A tyrosine on a loop of the target stands out in a site otherwise rich in aspartate and glutamate. In the starting antibody Fv, the light chain gathers around this ring, while the heavy chain reaches across the neighbouring strands and a short helix. The target is a bacterial DUF2283 domain-containing protein.

Target sequence: MKIEYDKEADALYIQLREAYVSDNIDIEEGITVDLDEKRHIVGIEVLDASKKLSLKDLVNITIENLPIEKVETSTV

Starting Fv: VH: QVQLQESGAGLVKPSETLSLTCGVAGGSIGSKYWSWIRQPPGKGLEWIGEILYTGKTNYNPSLKSRVTISVDTSKSQFSLKLSSVTAADTAVYYCARGKGTVFRPSYFDYWGQGTLVTVSS VL: DIQMTQSPSILSASVGDRVTITCRASQSISRDLAWYQQKPGKAPTLVIYDASKLQSGVPSRFSGTESGTEFTLTISSLQPDDFATYYCQQYHDLPLTFGQGTKLEIK

This is the structural model for those sequences.
């Protein structure tokens, strides 16, 4: 998962998968969902991002109940 | 439905500045790229440039030195200024909405009706 | 800049005909290709995006295909409302560029 911020656009992009974007839909003003050819979600765009969320909070992501047996931080 | 309407002077003298405004109704100007596109009479389409509600612009390199696009979100308008015009700048000028996200170039899902601007003495 | 070359420049056809219009990109553009229809004195209207997807409200007789850098617009059974000029447009890279147009005329 990749998160990009464009300062000039004040836009945040959350890329859920690496896939070719073939379509998009607006969920509401300033929220657009990118779709692949089979209409599965590729990513989400948030406009006016600095007004909708604290950009500082992005450095403090908490993931609860993630079903992985271990997180390798030393030998990988 | 989004509706776009071009306005401005239809006749401009050579060496002067062409100035057009696009009014946007039926939708928010605050979420998409907005473009100017022109078409000389009987000829094809040329993309001039685009603007985002934040003021971020991208211009066609062939015109960049003469083009200024601006946006006024409070009036739901964006504008084109093309300086130092010649007869080659005579065209129908369209405004259009770019579909999709701001992270990629886009195609145009809504167009204004176009306005002819003639450059003549 | 990515150049878009359309052929033919003019196509004469009759109602009921199957017609094809082609557009070739000067480099790979993936499926970042749109088709527009323009009637005299009117603005272009979107027909196809993503090389093959129909815009909402476009009749199903319109279709788009791609092979490498060649893109094709097909009208399977031409109707009177379809006589117009057609443009392709790439949206792979800036600057956005259009083909020179194909005028579809009544025979």
């Amino acid at each position: 998962m990749k998160i990009e911020y464009d300062k000039e656009a004040d836009a945040l992009y959350i890329q859920l998968r690496e896939a070719y974007v073939s379509d998009n839909i607006d969920i509401e003003e300033g929220i657009t969902v990118d779709l692949d050819e089979k209409r599965h979600i590729v990513g989400i765009e948030v406009l006016d991002a600095s007004k909708k969320l604290s950009l500082k909070d992005l450095v403090n992501i908490t993931i609860e109940n993630l079903p992985i047996e271990k997180v390798e931080t030393s030998t990988v | 439905q989004v509706q776009l309407q071009e306005s401005g002077a239809g006749l401009v003298k050579p060496s002067e500045t062409l100035s057009l405004t696009c009014g946007v109704a039926g939708g928010s100007i605050g979420s998409k790229y907005w473009s100017w596109i022109r078409q000389p009479p009987g000829k094809g389409l040329e993309w001039i440039g685009e603007i985002l509600y934040t003021g971020k612009t991208n211009y066609n390199p062939s015109l960049k030195s003469r083009v200024t696009i601006s946006v006024d979100t409070s009036k739901s308008q964006f504008s084109l200024k093309l300086s130092s015009v010649t007869a080659a700048d005579t065209a129908v000028y369209y405004c259009a909405r770019g579909k999709g996200t701001v992270f990629r170039p886009s195609y145009f899902d809504y167009w204004g009706q176009g306005t002819l601007v003639t450059v003549s003495s | 800049d990515i150049q878009m070359t359309q052929s033919p420049s003019i196509l004469s056809a009759s109602v009921g005909d199957r017609v094809t219009i082609t557009c070739r990109a000067s480099q790979s553009i993936s499926r970042d290709l749109a088709w527009y229809q323009q009637k005299p004195g009117k603005a272009p209207t979107l027909v196809i995006y993503d090389a093959s997807k129909l815009q909402s409200g476009v009749p199903s007789r319109f279709s788009g295909t791609e092979s490498g850098t060649e893109f094709t617009l097909t009208i399977s059974s031409l109707q009177p409302d379809d006589f117009a000029t057609y443009y392709c447009q790439q949206y792979h890279d800036l600057p956005l560029t259009f083909g020179q147009g194909t005028k579809l005329e009544i025979k």

All structures and binding outcomes here are computational estimates, and none has been measured. Numbering runs sequentially along each chain, with no antibody scheme. Binder residues are marked heavy-chain or light-chain, and the rest belong to the target.

## Mutant 1

Owing to heavy-chain Phe103 to Ile, heavy-chain Tyr107 to Leu and light-chain Lys53 to Ser, the complex is predicted to weaken sharply. In the start, heavy-chain Phe103 in CDR-H3 lies across target Glu4, Asp6, Ala11, Leu12, Tyr13 and Glu45. The other two positions make lighter contact around target Ser22 to Asn24. Isoleucine may cover the broad patch poorly, but the mutant yields no reliable pose to check.

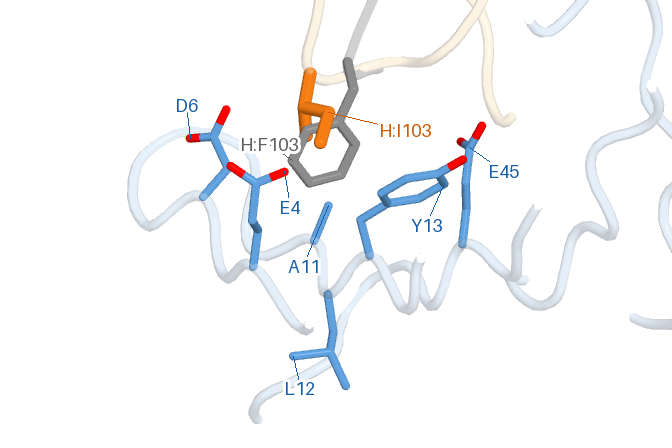
Heavy-chain Phe103 to Ile beside target Glu4, Asp6, Tyr13 and Glu45, with the old side chain gray, the new one orange and target residues blue. The close-ups each come from a single predicted structure, whose polar contacts are dashed; only those that persist from model to model count as bonds in the text.

## Mutant 2

Heavy-chain Val102 to His, heavy-chain Phe103 to Lys and light-chain Arg31 to Val: predicted binding is far below the best design so far, still the start. Before the swaps, heavy-chain Val102 rests on target Leu47 and bonds through its backbone to Glu45, while light-chain Arg31 holds the loop tyrosine, target Tyr20, and pairs with Glu37. Both chains' footholds may suffer, though the new arrangement is too uncertain to read.

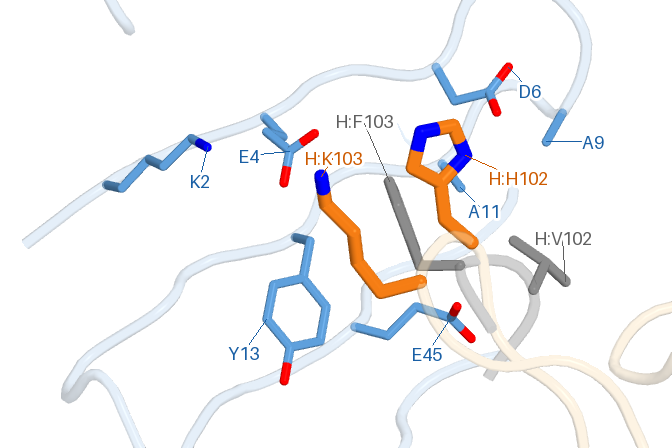
Heavy-chain Phe103 to Lys and Val102 to His, laid onto the earlier pose near target Asp6, Ala11, Tyr13 and Glu45.

## Mutant 3

With heavy-chain Gly30 to Lys, heavy-chain Thr101 to His and light-chain Arg31 to Phe in place, the binder is expected to bind much worse. Heavy-chain Thr101 fits against target Thr32 and Glu45, where histidine may be too bulky, and phenylalanine cannot replace the arginine's salt bridge to target Glu37. Without a dependable pose, both reasons remain inferences.

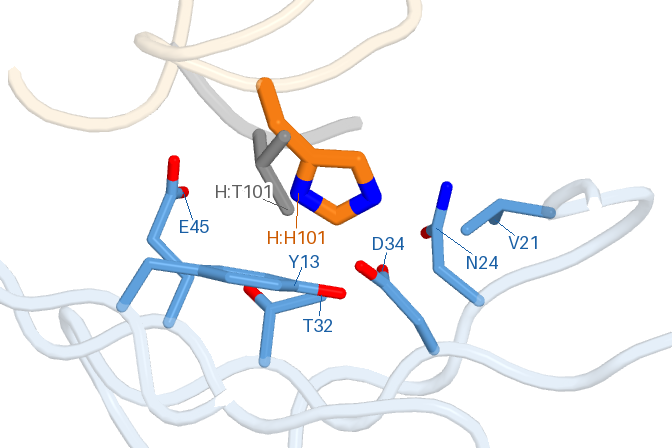
Heavy-chain Thr101 to His near target Thr32, Asp34 and Glu45.

## Mutant 4

Owing to heavy-chain Ser28 to Arg, Leu52 to Phe and Gly100 to Ser, the modelled complex weakens. The arginine turns a hydrogen bond with target Glu29 into a salt bridge, the phenylalanine reaches Leu47 as well as Ala9, and the serine finds no lasting partner. However, heavy-chain Lys32 loses its salt bridge to target Asp26, and heavy-chain Tyr53 lets go of Leu47 and the Asp48 backbone. The larger side chains may gain contacts at their neighbours' expense.

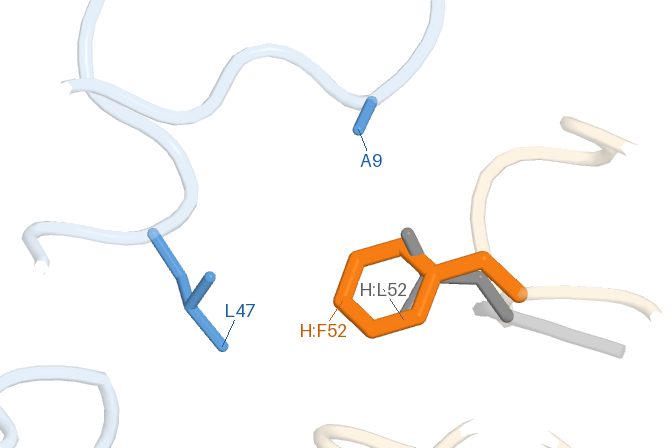
Heavy-chain Leu52 to Phe beside target Ala9 and Leu47.

## Mutant 5

Heavy-chain Ser28 to Arg, Leu52 to Met and Thr101 to His: computed binding drops steeply against the best design so far. The mutant cannot be placed with confidence, so the fate of the old contacts with target Glu29, Ala9, Thr32 and Glu45 is unknown. The histidine is shared with Mutant 3, which makes it a suspect without isolating it.

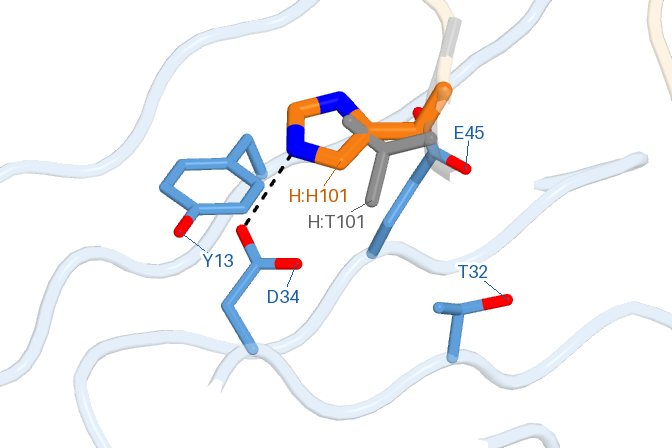
Heavy-chain Thr101 to His among target Tyr13, Thr32, Asp34 and Glu45.

## Mutant 6

With heavy-chain Gly30 to Asn, Tyr53 to His and Ser106 to Gly in place, the binder is predicted to bind better. The asparagine hydrogen-bonds to target Glu29, which glycine only grazes. The histidine keeps the tyrosine's packing against target Leu47 and Asp48 and its bond to the Asp48 side chain, but gives up its bonds to the target backbone. Heavy-chain position 106 has no stable contact either way. The new Glu29 bond may help, though the credit cannot be divided. All three swaps carry forward.

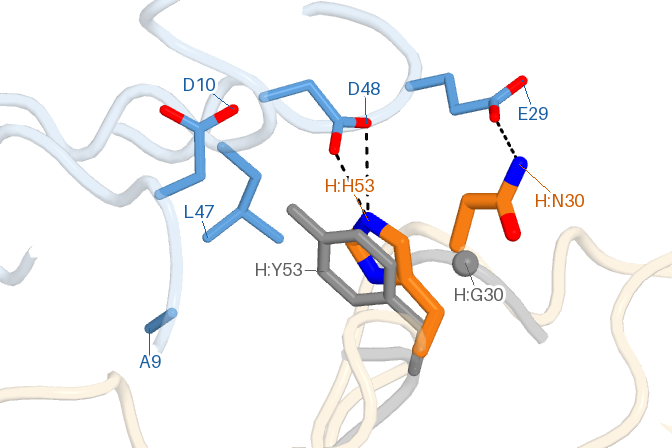
Heavy-chain Tyr53 to His and Gly30 to Asn near target Glu29, Leu47 and Asp48.

## Mutant 7

Owing to heavy-chain Lys56 to Arg, heavy-chain Tyr107 to Ile and light-chain Arg31 to Gly, the predicted complex weakens relative to Mutant 6. The new arginine keeps the salt bridge to target Asp6 and adds one to Glu8. The glycine retains a backbone bond to target Tyr20, but loses the packing there, the Ser22 hydrogen bond and the Glu37 salt bridge. That loss plausibly outweighs the gain.

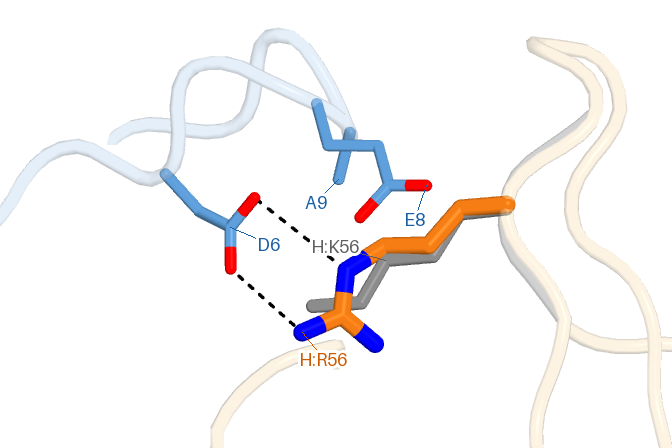
Heavy-chain Lys56 to Arg beside target Asp6, Glu8 and Ala9.

## Mutant 8

Heavy-chain Asn30 to Ser, Lys56 to Ala and Arg104 to Tyr: modelled binding is down against the best design so far. The serine drops the hydrogen bond to target Glu29, and the alanine drops the salt bridge to Asp6. The tyrosine bonds to target Tyr13 and lies against Val21 and Asp34, but cannot pair with the aspartate's charge as arginine does. On this acidic surface, packing seems a poor substitute for positive charge.

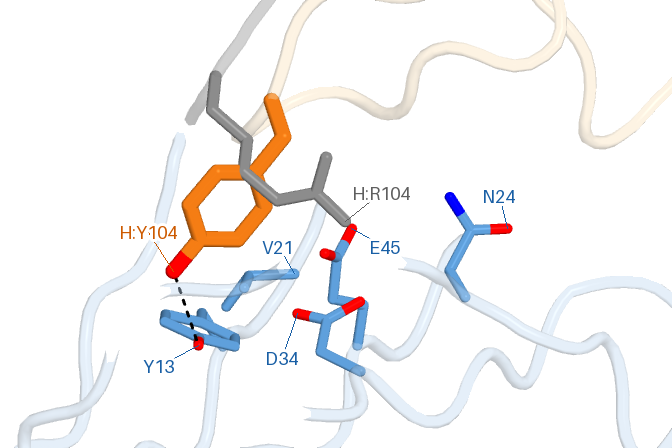
Heavy-chain Arg104 to Tyr near target Tyr13, Val21 and Asp34.

## Mutant 9

With heavy-chain Asn30 to Ser, Lys56 to Ser and Arg104 to Tyr in place, the binder is expected to bind worse than Mutant 6. Only heavy-chain position 56 differs from Mutant 8, and its serine touches just target Ala9. The same salt bridges are missing, and heavy-chain Thr54 loses its bond to the target Glu8 backbone. A small hydroxyl apparently cannot stand in for lysine's reach and charge.

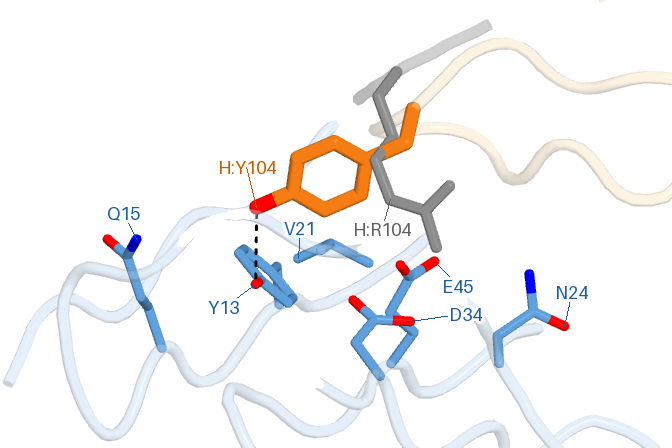
Heavy-chain Arg104 to Tyr among target Tyr13, Gln15, Val21 and Asp34.

## Mutant 10

Owing to heavy-chain Lys56 to Ala, Lys99 to Val and Arg104 to Ile, the complex is computed to weaken greatly. The swaps remove the side chains that pair with target Asp6 and Asp34 and hydrogen-bond to Asn24. No trustworthy pose emerges, but stripping so much positive charge opposite an acidic site is a likely cause.

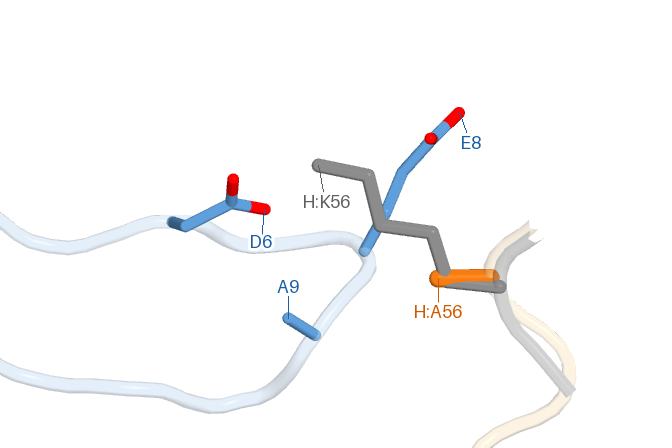
Heavy-chain Lys56 to Ala beside target Asp6, Glu8 and Ala9.

## Mutant 11

Heavy-chain Thr54 to Val, heavy-chain Thr101 to Arg and light-chain Lys53 to His: predicted binding falls below the best design so far. The arginine gains salt bridges to target Asp34 and Glu45, yet heavy-chain Lys99 loses its bonds to Asn24. Valine lacks the hydroxyl that bonds to the target Glu8 backbone, and the histidine leaves Ser22. Added charge seems not to repay these losses.

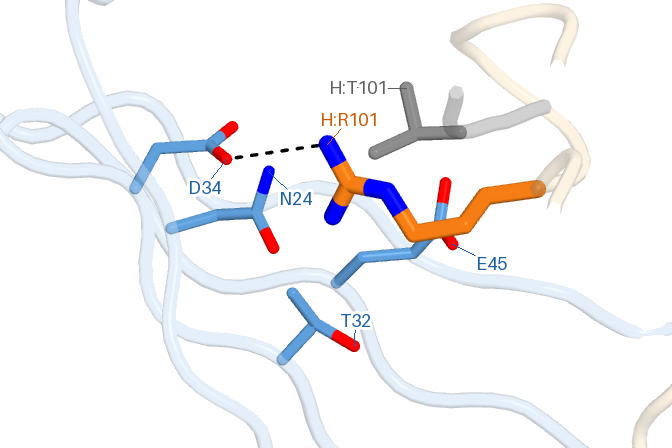
Heavy-chain Thr101 to Arg near target Asn24, Thr32, Asp34 and Glu45.

## Mutant 12

With heavy-chain Thr101 to Arg, heavy-chain Arg104 to Phe and light-chain Ser30 to Asn in place, the binder is modelled as binding worse. The salt bridge to target Asp34 passes to the new arginine, the phenylalanine meets Tyr13 and Val21, and the asparagine keeps contact with Tyr20. Farther off, heavy-chain Lys32 loses target Asp26 and heavy-chain His53 loses Leu47, suggesting that the altered loop shifts how the heavy chain sits.

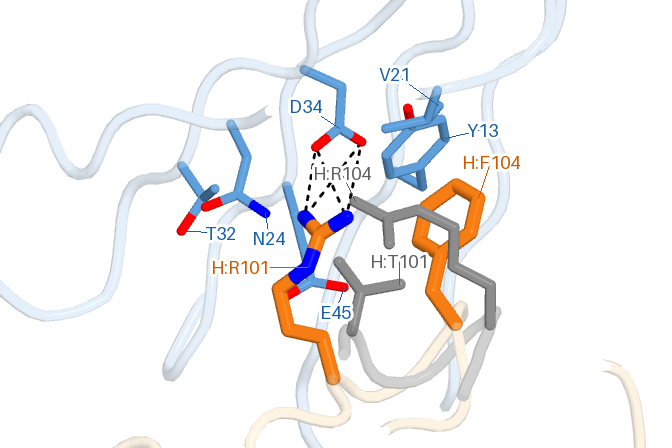
Heavy-chain Thr101 to Arg and Arg104 to Phe near target Tyr13, Val21, Asp34 and Glu45.

## Mutant 13

Owing to heavy-chain Val102 to Ala, heavy-chain Phe103 to Glu and light-chain Asp32 to Tyr, the predicted complex strengthens. The heavy-chain contacts at the swapped positions do not explain this: the alanine loses packing against target Asp6, Ala9 and Ala11, and the glutamate keeps only Tyr13 while approaching the like-charged Glu4. Light-chain Tyr32 stays against target Tyr20 and trades the aspartate's hydrogen bonds there for one to the Val21 backbone. Heavy-chain Lys99 also gains a bond to the target Asn24 backbone. The tyrosine may be compensating for the other swaps, and all three carry forward.

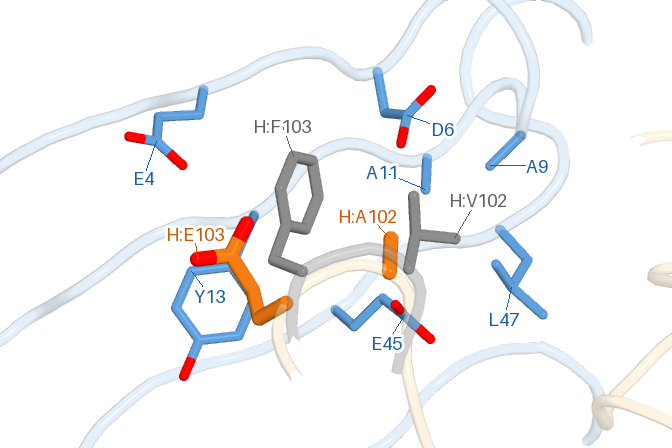
Heavy-chain Val102 to Ala and Phe103 to Glu near target Glu4, Asp6, Ala11 and Tyr13.

## Mutant 14

Heavy-chain Leu52 to Ile, heavy-chain Glu103 to Asp and light-chain Tyr32 to Val: computed binding is far down against Mutant 13. The isoleucine adds contact with target Leu47, but the shorter aspartate loses Tyr13 while staying close to Glu4. The valine only brushes target Val21, and both it and light-chain Arg31 come away from Tyr20. The loosened grip on that loop probably contributes to the fall.

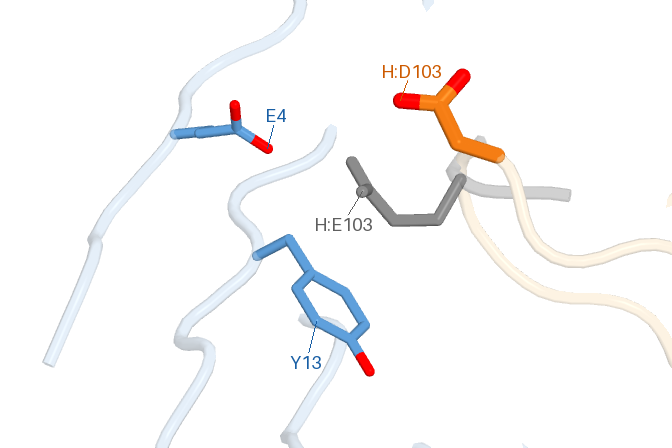
Heavy-chain Glu103 to Asp beside target Glu4 and Tyr13.

## Mutant 15

With heavy-chain Gly98 to Asn, Ala102 to Val and Glu103 to Phe in place, the binder is expected to bind better than Mutant 13. The valine regains target Asp6, Ala9 and Ala11. The phenylalanine removes the like charge near target Glu4 and again covers the patch around Ala11 and Tyr13. The asparagine makes no lasting contact, although neighbouring heavy-chain Lys99 now pairs with target Asp23. Restored packing is the likeliest explanation, and all three swaps are kept.

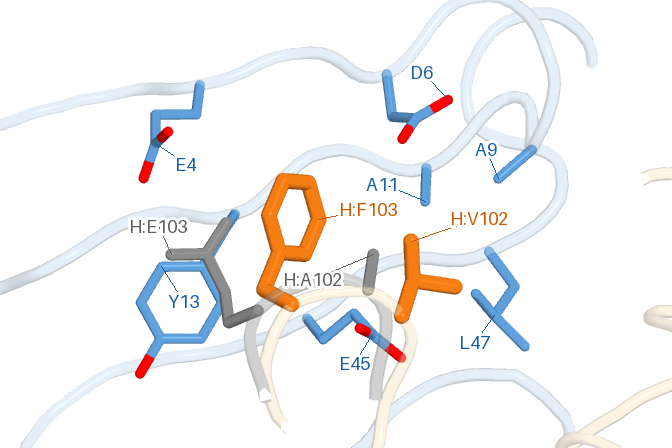
Heavy-chain Glu103 to Phe and Ala102 to Val near target Glu4, Asp6, Ala11, Tyr13 and Glu45.

## What the target wants

Mutant 15 is the best design overall, with predicted binding far above the start and a confidently modelled interface. It differs from the start by heavy-chain Asn30, His53, Asn98 and Gly106, and light-chain Tyr32.

Final Fv: VH: QVQLQESGAGLVKPSETLSLTCGVAGGSINSKYWSWIRQPPGKGLEWIGEILHTGKTNYNPSLKSRVTISVDTSKSQFSLKLSSVTAADTAVYYCARNKGTVFRPGYFDYWGQGTLVTVSS VL: DIQMTQSPSILSASVGDRVTITCRASQSISRYLAWYQQKPGKAPTLVIYDASKLQSGVPSRFSGTESGTEFTLTISSLQPDDFATYYCQQYHDLPLTFGQGTKLEIK

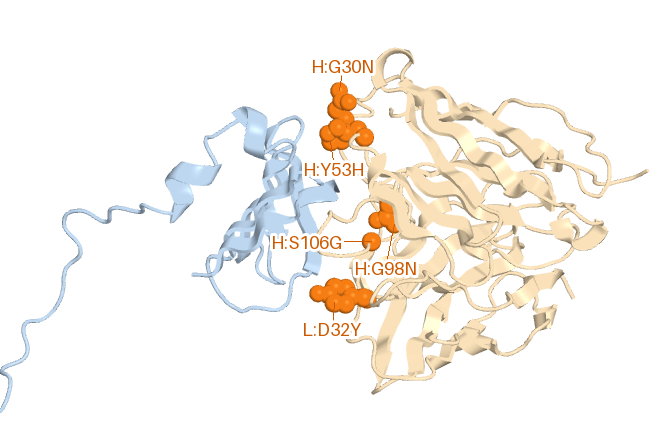
The whole final complex, with the target pale blue, the binder pale orange and side chains that differ from the start as orange spheres.

The predictions favor positive side chains placed opposite the target's acids: heavy-chain Lys32 at Asp26, heavy-chain Lys56 at Asp6, heavy-chain Lys99 at Asp23, heavy-chain Arg104 at Asp34 and light-chain Arg31 at Glu37. On the strands, they favor a compact heavy-chain Thr101 followed by hydrophobic heavy-chain Val102 and Phe103, although alanine and glutamate at the latter two positions are tolerated alongside light-chain Tyr32. Around target Tyr20, they favor the aromatic ring of light-chain Tyr32, the long side chain of light-chain Arg31 and hydrogen bonding from light-chain Asp50. Polar heavy-chain Ser28, His53 and Thr54 supply further hydrogen bonds.

Because swaps always come in groups, no single one is proven responsible. The predictions nonetheless argue against removing the paired positive charges, putting histidine or arginine at heavy-chain position 101, shrinking the light-chain side chains around target Tyr20, and gaining a new contact at the cost of those its neighbours already make.